# Reading mutations in a minibinder against a Shewanella DUF1579 protein

The target is a DUF1579 domain-containing protein from Shewanella, or possibly one domain of it: MNIKAMAVSSFSTLKHCSVMLLLTSVAIVQTGHTIPLNAQLEAAYAKQERLQSNPLIGTWQLVSGQYLDEKQQWVDYQHLNLRSIKIISDSHFSFTTIKDVQGSKQFWAAGTGTYQFSDKYYIETPELNSFGVAEGAAFKFEYTLKQDKLFTKRIENGVLKEQEVWQRI

The starting design is a 64-residue minibinder: MDPYVREFLESVSKSSYGKEALEEAEKAKSEEEIIRIIEKYAALMLFPAIKAGFLSALNYLRSK

The two are predicted to dock like this:
Amino acid sequence: MNIKAMAVSSFSTLKHCSVMLLLTSVAIVQTGHTIPLNAQLEAAYAKQERLQSNPLIGTWQLVSGQYLDEKQQWVDYQHLNLRSIKIISDSHFSFTTIKDVQGSKQFWAAGTGTYQFSDKYYIETPELNSFGVAEGAAFKFEYTLKQDKLFTKRIENGVLKEQEVWQRI
Amino acid sequence: MDPYVREFLESVSKSSYGKEALEEAEKAKSEEEIIRIIEKYAALMLFPAIKAGFLSALNYLRSK
Repeated sequence: MNIKAMAVSSFSTLKHCSVMLLLTSVAIVQTGHTIPLNAQLEAAYAKQERLQSNPLIGTWQLVSGQYLDEKQQWVDYQHLNLRSIKIISDSHFSFTTIKDVQGSKQFWAAGTGTYQFSDKYYIETPELNSFGVAEGAAFKFEYTLKQDKLFTKRIENGVLKEQEVWQRI
Repeated sequence: MDPYVREFLESVSKSSYGKEALEEAEKAKSEEEIIRIIEKYAALMLFPAIKAGFLSALNYLRSK
């Protein structure tokens, strides 16, 4: 269960603890507040619940990346001068990557498809893509979310092959 | 060599196949040879992010 501890303290107008949890106490919370307050509480709760159920939803900008080449050497994306934005909705992902060279923009890659996720894995199926993968092919990543950063790792047969850092924007 | 393609090859030349592609392209005597070289390394490249770059460069050269 990933509900943040809204126990978190109550609003100043709420009794105990609680807006909290809502239970929150639960029953306690039905006061004769004006329309805006009750509606605000319901909206805040729905937003928090939605974020807790799928925290990957958002817009992400590529910060850094590295991959392991065919001679087992780590190669940094920094030399490619790439700008990439990935949007993750409740059902799909879509990204576009451009190489920016002194007033000229070179198309690099784009992909759009569906995804699945769990506590540890994020799996993309890029139905529309510019990089030569068949429809239905999937890319499995281990991921970690820390604040506004998404860390992804692709591991094949126990060997880390690539890793990226994305920043929520 | 086309400046756009040279910039691409130099940027990927930190990897082994990228380095090989640049070295072969520097010896090429025609743009048709460069197309064949980029096609070869696009097929050999296993990493989607870099393969995408090779395919984009190939599409650029074929559509000039």

The target site combines aromatic residues (Tyr67, Tyr77, Trp108, Phe131, Phe139), leucines (Leu80, Leu82) and charged residues (Asp69, Lys99, Glu162). The binder meets it with helix 1, the start of helix 2, helix 4 and adjoining loops.

All structures and binding changes here are computed, and none is measured in the lab. Each mutant is made from, and compared with, the best design so far, called the reference. Mutations always refer to the binder.

## 1. Glu7Tyr + Pro48Trp

Is Glu7Tyr + Pro48Trp predicted to make a stronger binder, a weaker binder, or no change? A much weaker binder.

In the reference, Glu7 in helix 1 rests against the target's Val101, and Pro48 in helix 4 against its Phe139. The mutant cannot be placed reliably on the target. Either large ring might crowd the interface, but their effects cannot be separated.

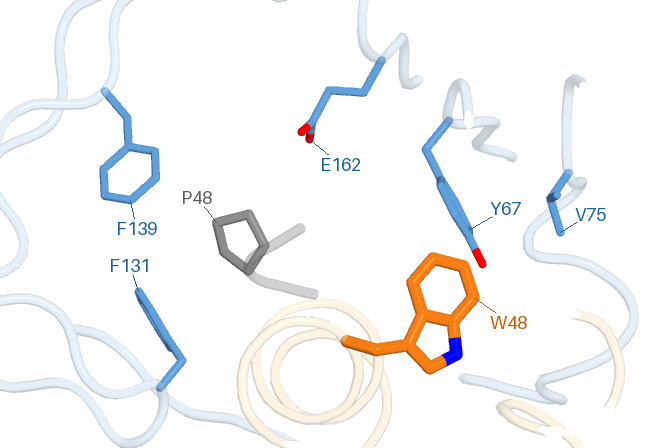
Pro48Trp laid onto the earlier pose near target Tyr67, Phe131 and Phe139, with the old side chain gray, the new one orange and target residues blue. These views use one predicted model apiece and draw its polar contacts as dashes; the discussion ignores those that don't recur across predictions.

## 2. Phe47His

Will the target be bound less tightly after Phe47His? No, much more tightly, according to the prediction.

Phe47, in the loop before helix 4, lies against the target's Tyr67, Leu68 and Asp69. Histidine keeps Tyr67, trades the other two for Tyr77 and Glu162, and hydrogen bonds to Glu162. A ring with polar nitrogens probably suits this partly aromatic, partly acidic spot better than a pure hydrocarbon. This mutant becomes the reference.

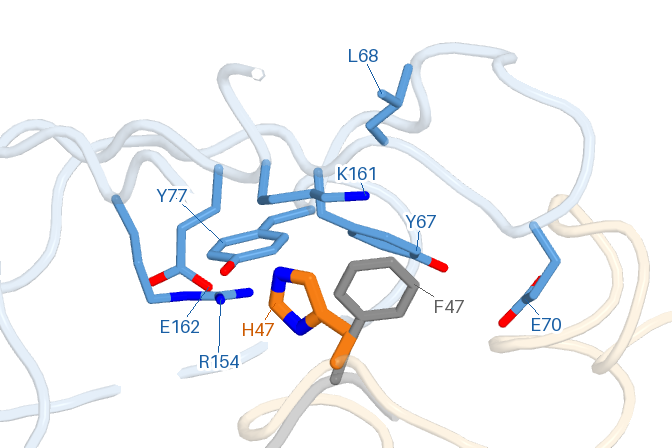
Phe47His with target Tyr67, Leu68, Tyr77 and Glu162.

## 3. Pro48Glu

Would you expect Pro48Glu to bind less or more avidly than the reference? Far less avidly, in the prediction.

Proline's contact with the target's Phe139 gives way to an uncertain binding arrangement. A compact, nonpolar ring may fit here better than a flexible acid, and proline may also help shape the start of helix 4.

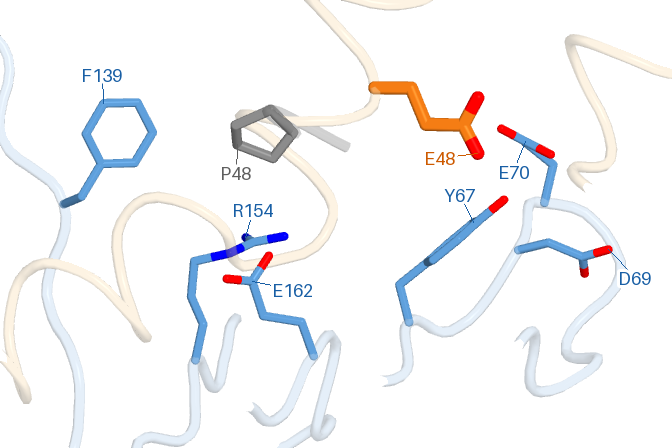
Pro48Glu laid onto the earlier pose near target Phe139, Arg154 and Glu162.

## 4. Ala49Glu

True or false: with Ala49Glu, predicted binding falls below that of the reference. True, and by a wide margin.

This helix 4 residue hydrogen bonds through its backbone to the target's Trp108 both before and after the mutation. The side chain is therefore the likelier cause: it brings a negative charge near the target's aromatic rings and acidic Glu162 without gaining a partner.

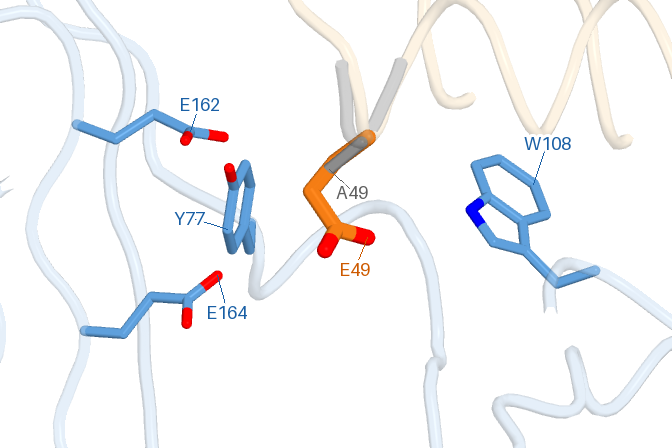
Ala49Glu with target Tyr77, Trp108, Glu162 and Glu164.

## 5. Glu20Asn

You need predicted binding at least as good as the reference's. Does Glu20Asn clear that bar? No, it falls far short.

Glu20 in helix 2 only grazes the target's Lys71, yet with asparagine no dependable complex emerges. So light a contact does not explain the loss. Weaker charge attraction or a less stable helix could contribute.

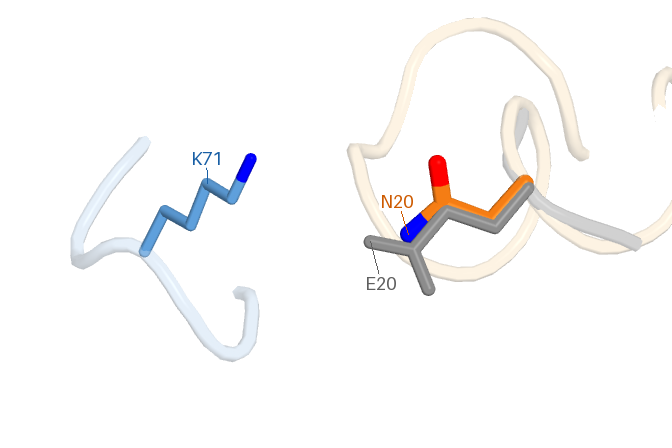
Glu20Asn laid onto the earlier pose near target Lys71.

## 6. Ser11Leu

Which bin does Ser11Leu belong in: stronger, weaker or unchanged predicted binding? Weaker, by a long way.

Ser11 in helix 1 touches the target's Leu80 and hydrogen bonds to its Lys99. With leucine, the binder's placement becomes uncertain. Leucine has no hydroxyl to make that bond and may be too bulky for the gap.

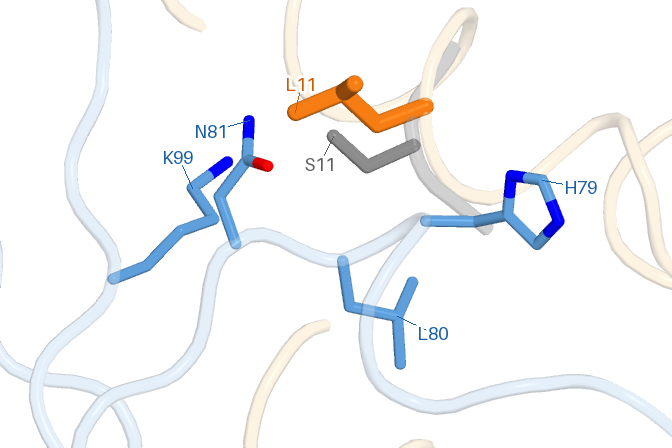
Ser11Leu with target His79, Leu80 and Lys99.

## 7. Phe8Trp

Is the target expected to be held less tightly after Phe8Trp? Yes, less tightly.

Phe8 in helix 1 leans on the target's Trp108. Tryptophan keeps that contact, reaches Lys99 and hydrogen bonds to Gln106. Elsewhere, binder Glu7 gains target Gln102 and binder Pro48 gains Phe131, but binder Ser11 and Ser15 lose Leu80 and Tyr67, respectively. The larger ring may shift the helix at a cost that outweighs its new contacts.

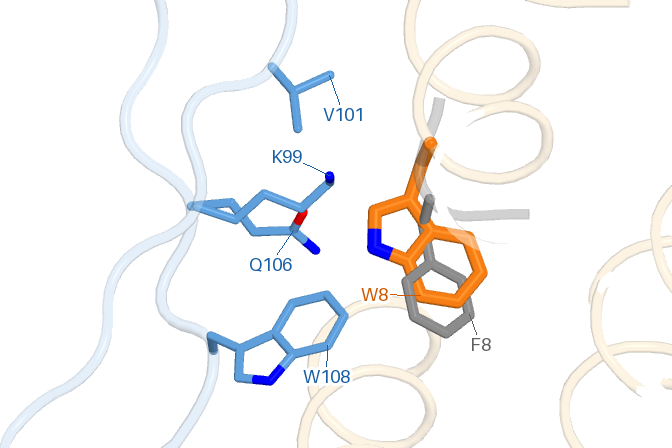
Phe8Trp with target Lys99, Gln106 and Trp108.

## 8. Ala49Leu

Can you tell whether Ala49Leu is modelled to bind less or more avidly than the reference? More avidly.

Leucine preserves alanine's backbone hydrogen bond to the target's Trp108 and adds side-chain contacts with Tyr77 and Leu82. The binder's neighboring Ile50 now reaches target Leu80 as well. Taken with the glutamate result, this suggests a hydrophobic hollow that alanine leaves underfilled. Leu49 joins His47 in the reference.

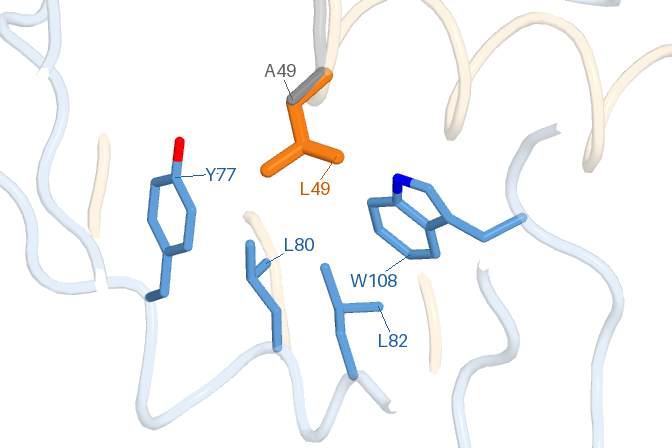
Ala49Leu with target Tyr77, Leu80, Leu82 and Trp108.

## 9. Ile50Val

True or false: with Ile50Val, the binder is no longer predicted to bind as well as the reference. False; it does about as well.

Ile50 in helix 4 sits against the target's Tyr67 and Leu80. Valine, one carbon smaller, retains only Tyr67, so the reach to Leu80 seems to matter little. With nothing gained, the reference keeps isoleucine.

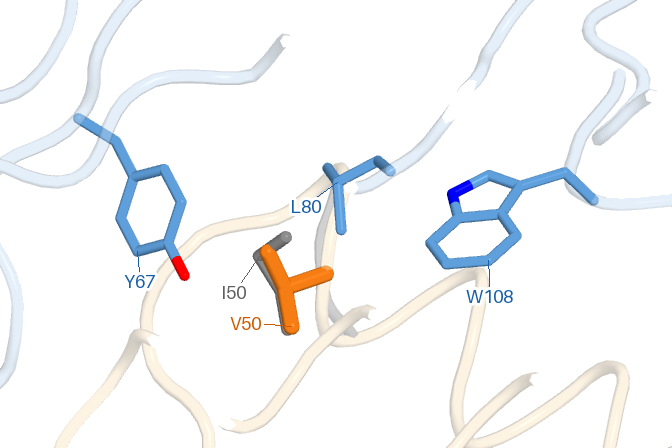
Ile50Val with target Tyr67, Leu80 and Trp108.

## 10. Ala52Ile

Suppose you want at least the reference's computed binding strength. Does Ala52Ile deliver it? No, it misses badly.

Ala52 in helix 4 nestles against the target's Phe131, whereas the isoleucine mutant has no trustworthy placement. Both side chains are nonpolar, so size and shape are the likely problem: the helix may lie too close to the target to admit a branched residue.

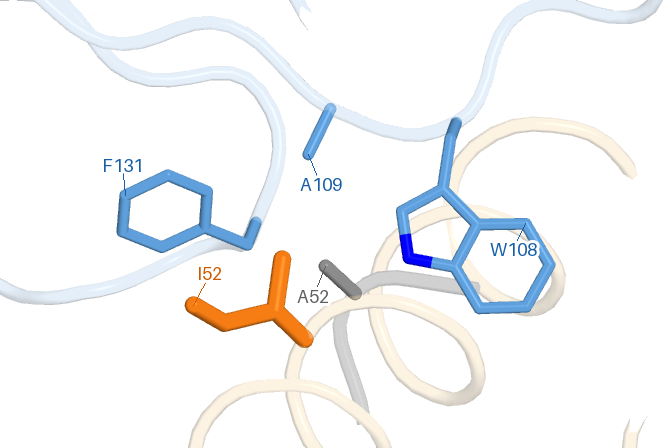
Ala52Ile with target Trp108, Ala109 and Phe131.

## 11. Phe8Leu + Leu55Gln

Stronger binder, weaker binder or no change: where does the prediction put Phe8Leu + Leu55Gln? A far weaker binder.

Position 8 still touches the target's Trp108, and position 55 in helix 4 still touches its Phe131. Binder Tyr4 even adds a backbone hydrogen bond to target Gln106, and binder Tyr17 meets Lys71. The contacts do not explain the drop. Losing an aromatic ring or putting a polar amide against Phe131 could each hurt, and neither can be singled out.

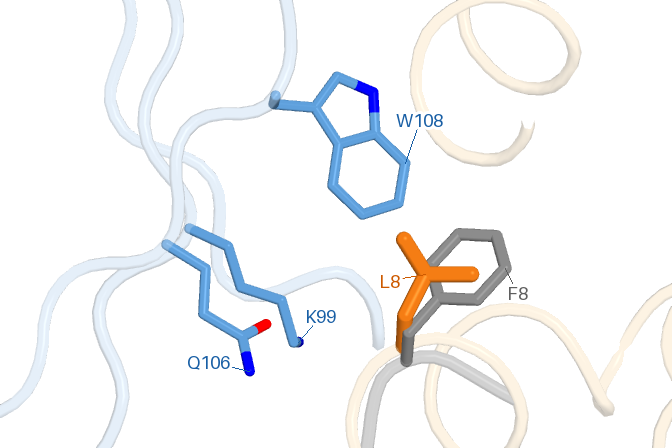
Phe8Leu with target Lys99, Gln106 and Trp108.

## 12. Lys14Asp

Will Lys14Asp loosen the predicted grip on the target? No, it is about equally tight.

Lys14, in the loop after helix 1, contacts the target's His79. Aspartate keeps that contact and adds a hydrogen bond to it, while binder Ser11 loses target Leu80. These changes may offset each other, or the position may simply tolerate either charge. The reference keeps lysine.

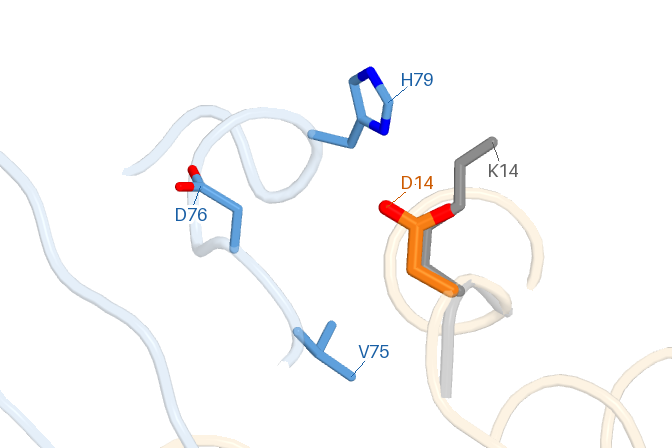
Lys14Asp with target Val75, Asp76 and His79.

## 13. Phe8Ile

Is Phe8Ile predicted to bind less or more avidly than the reference? Less avidly.

Isoleucine still meets the target's Trp108, but helix 4's contacts change. Binder Leu49 gains Leu80 and binder Ala52 gains Trp108, while binder Ser56 no longer lies against Phe107 and Trp108. Since the larger tryptophan also does worse at position 8, phenylalanine's size and flat shape appear to fit best among the residues tried.

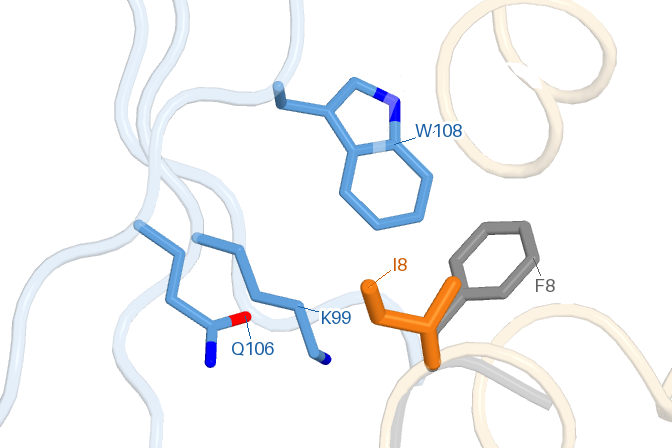
Phe8Ile with target Lys99, Gln106 and Trp108.

## 14. Ser56Phe

True or false: Ser56Phe is expected to bind less well than the reference. True, much less well.

Ser56 in helix 4 hydrogen bonds to the backbone of the target's Phe107 and contacts both Phe107 and Trp108. Phenylalanine keeps only the contact with Phe107. Farther away, binder Ser15 swaps Tyr67 for Val75, while binder Tyr17 and His47 pick up Lys71 and Tyr77. The ring probably nudges the binder aside while leaving a backbone polar group without its partner.

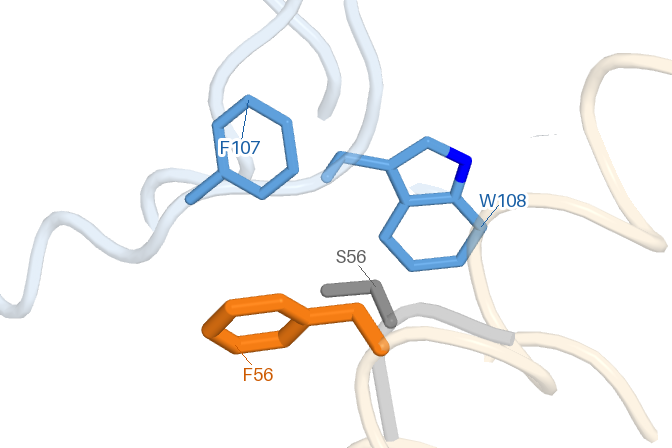
Ser56Phe with target Phe107 and Trp108.

## 15. Glu7Trp + Ser15Val

The bar is to match the reference's predicted binding. Does Glu7Trp + Ser15Val reach it? No, it falls well below.

In the reference, Glu7 touches the target's Val101 and forms a salt bridge with its Lys99, and Ser15, in the loop after helix 1, touches its Tyr67. The mutant yields no convincing complex. Tryptophan cannot make the salt bridge, and valine may crowd the loop; either or both could be responsible.

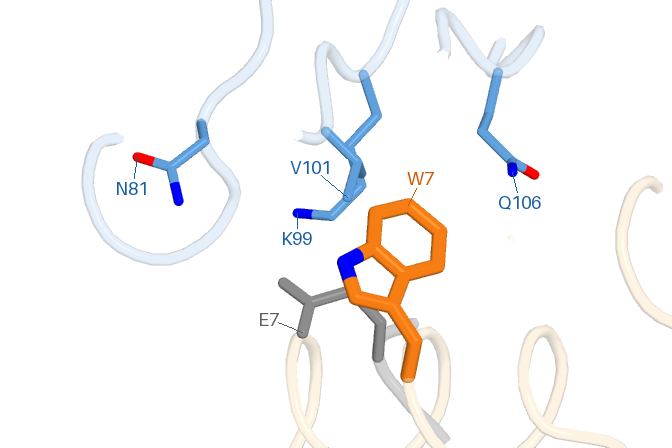
Glu7Trp with target Lys99, Val101 and Gln106.

## 16. Ala52Val

Sort Ala52Val by its predicted binding: stronger, weaker or unchanged? Much weaker.

Alanine's fit against the target's Phe131 again gives way to an uncertain placement. Valine is smaller than isoleucine, but both branch next to the backbone and favor helices less than alanine does. There seems to be little room for more than a methyl group.

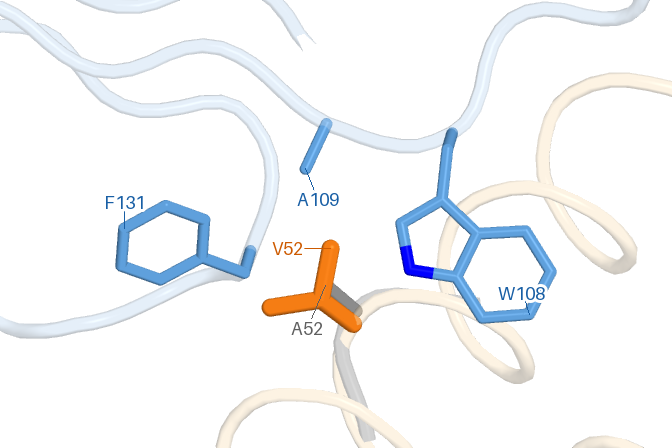
Ala52Val with target Trp108, Ala109 and Phe131.

## 17. Ser15Gly + Leu46Ala

Will the target be bound less tightly after Ser15Gly + Leu46Ala? No, the prediction is tighter binding.

Ser15 rests on the target's Tyr67, whereas glycine only brushes Tyr67, Asp69 and Val75. Loop position 46 makes no lasting target contact as either leucine or alanine, but its binder neighbor Met45 now meets target Glu70. Trimming the two loops may let them settle better, though neither mutation can be credited alone. Both are carried forward.

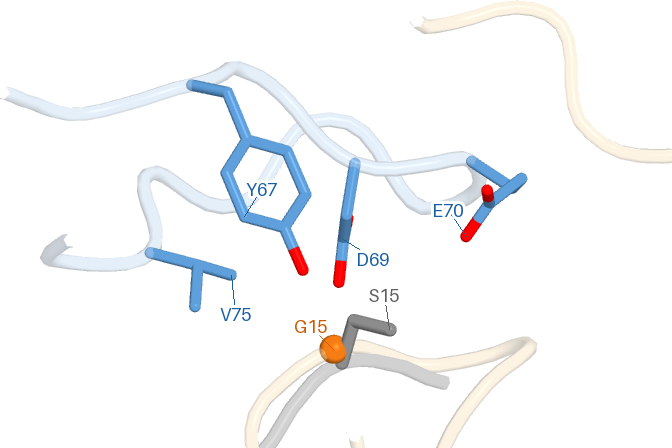
Ser15Gly with target Tyr67, Asp69, Glu70 and Val75.

## What this target wants from a binder

The best design overall carries Ser15Gly + Leu46Ala + Phe47His + Ala49Leu: MDPYVREFLESVSKGSYGKEALEEAEKAKSEEEIIRIIEKYAALMAHPLIKAGFLSALNYLRSK

Its interface is modelled with confidence, and its predicted binding is far better than the starting design's.

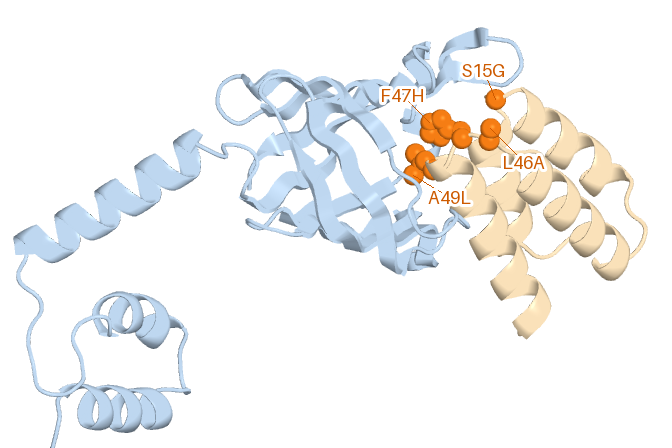
The final complex, with the target pale blue, the binder pale orange and side chains that differ from the start as orange spheres.

Helix 4 and the loop before it carry much of the interface. The predictions favor a polar ring, His47, to hydrogen bond with target Glu162, and a hydrophobic Leu49 against target Tyr77 and Leu82. They also favor compact residues nearby: Pro48 against target Phe139, Ala52 against Phe131, and Ser56 bonding to the backbone of Phe107. Binder position 50 accepts isoleucine or valine.

In helix 1, the predictions favor Phe8 against target Trp108 and a small, polar Ser11 bonding to Lys99. Binder Glu7, which pairs with Lys99, and Leu55, which covers Phe131, are sensible to keep, though they are changed only in double mutants. Position 14 tolerates lysine or aspartate, and small residues at 15 and 46 are favored as a pair. Binder Ser16 and Tyr17 hydrogen bond to target Asp69 and Glu70 but remain untested.

The predictions argue against glutamate at 48 or 49, added bulk at 11, 52 or 56, and asparagine in place of Glu20, despite its light contact. Extra hydrophobic bulk appears to help only where the target has room for it.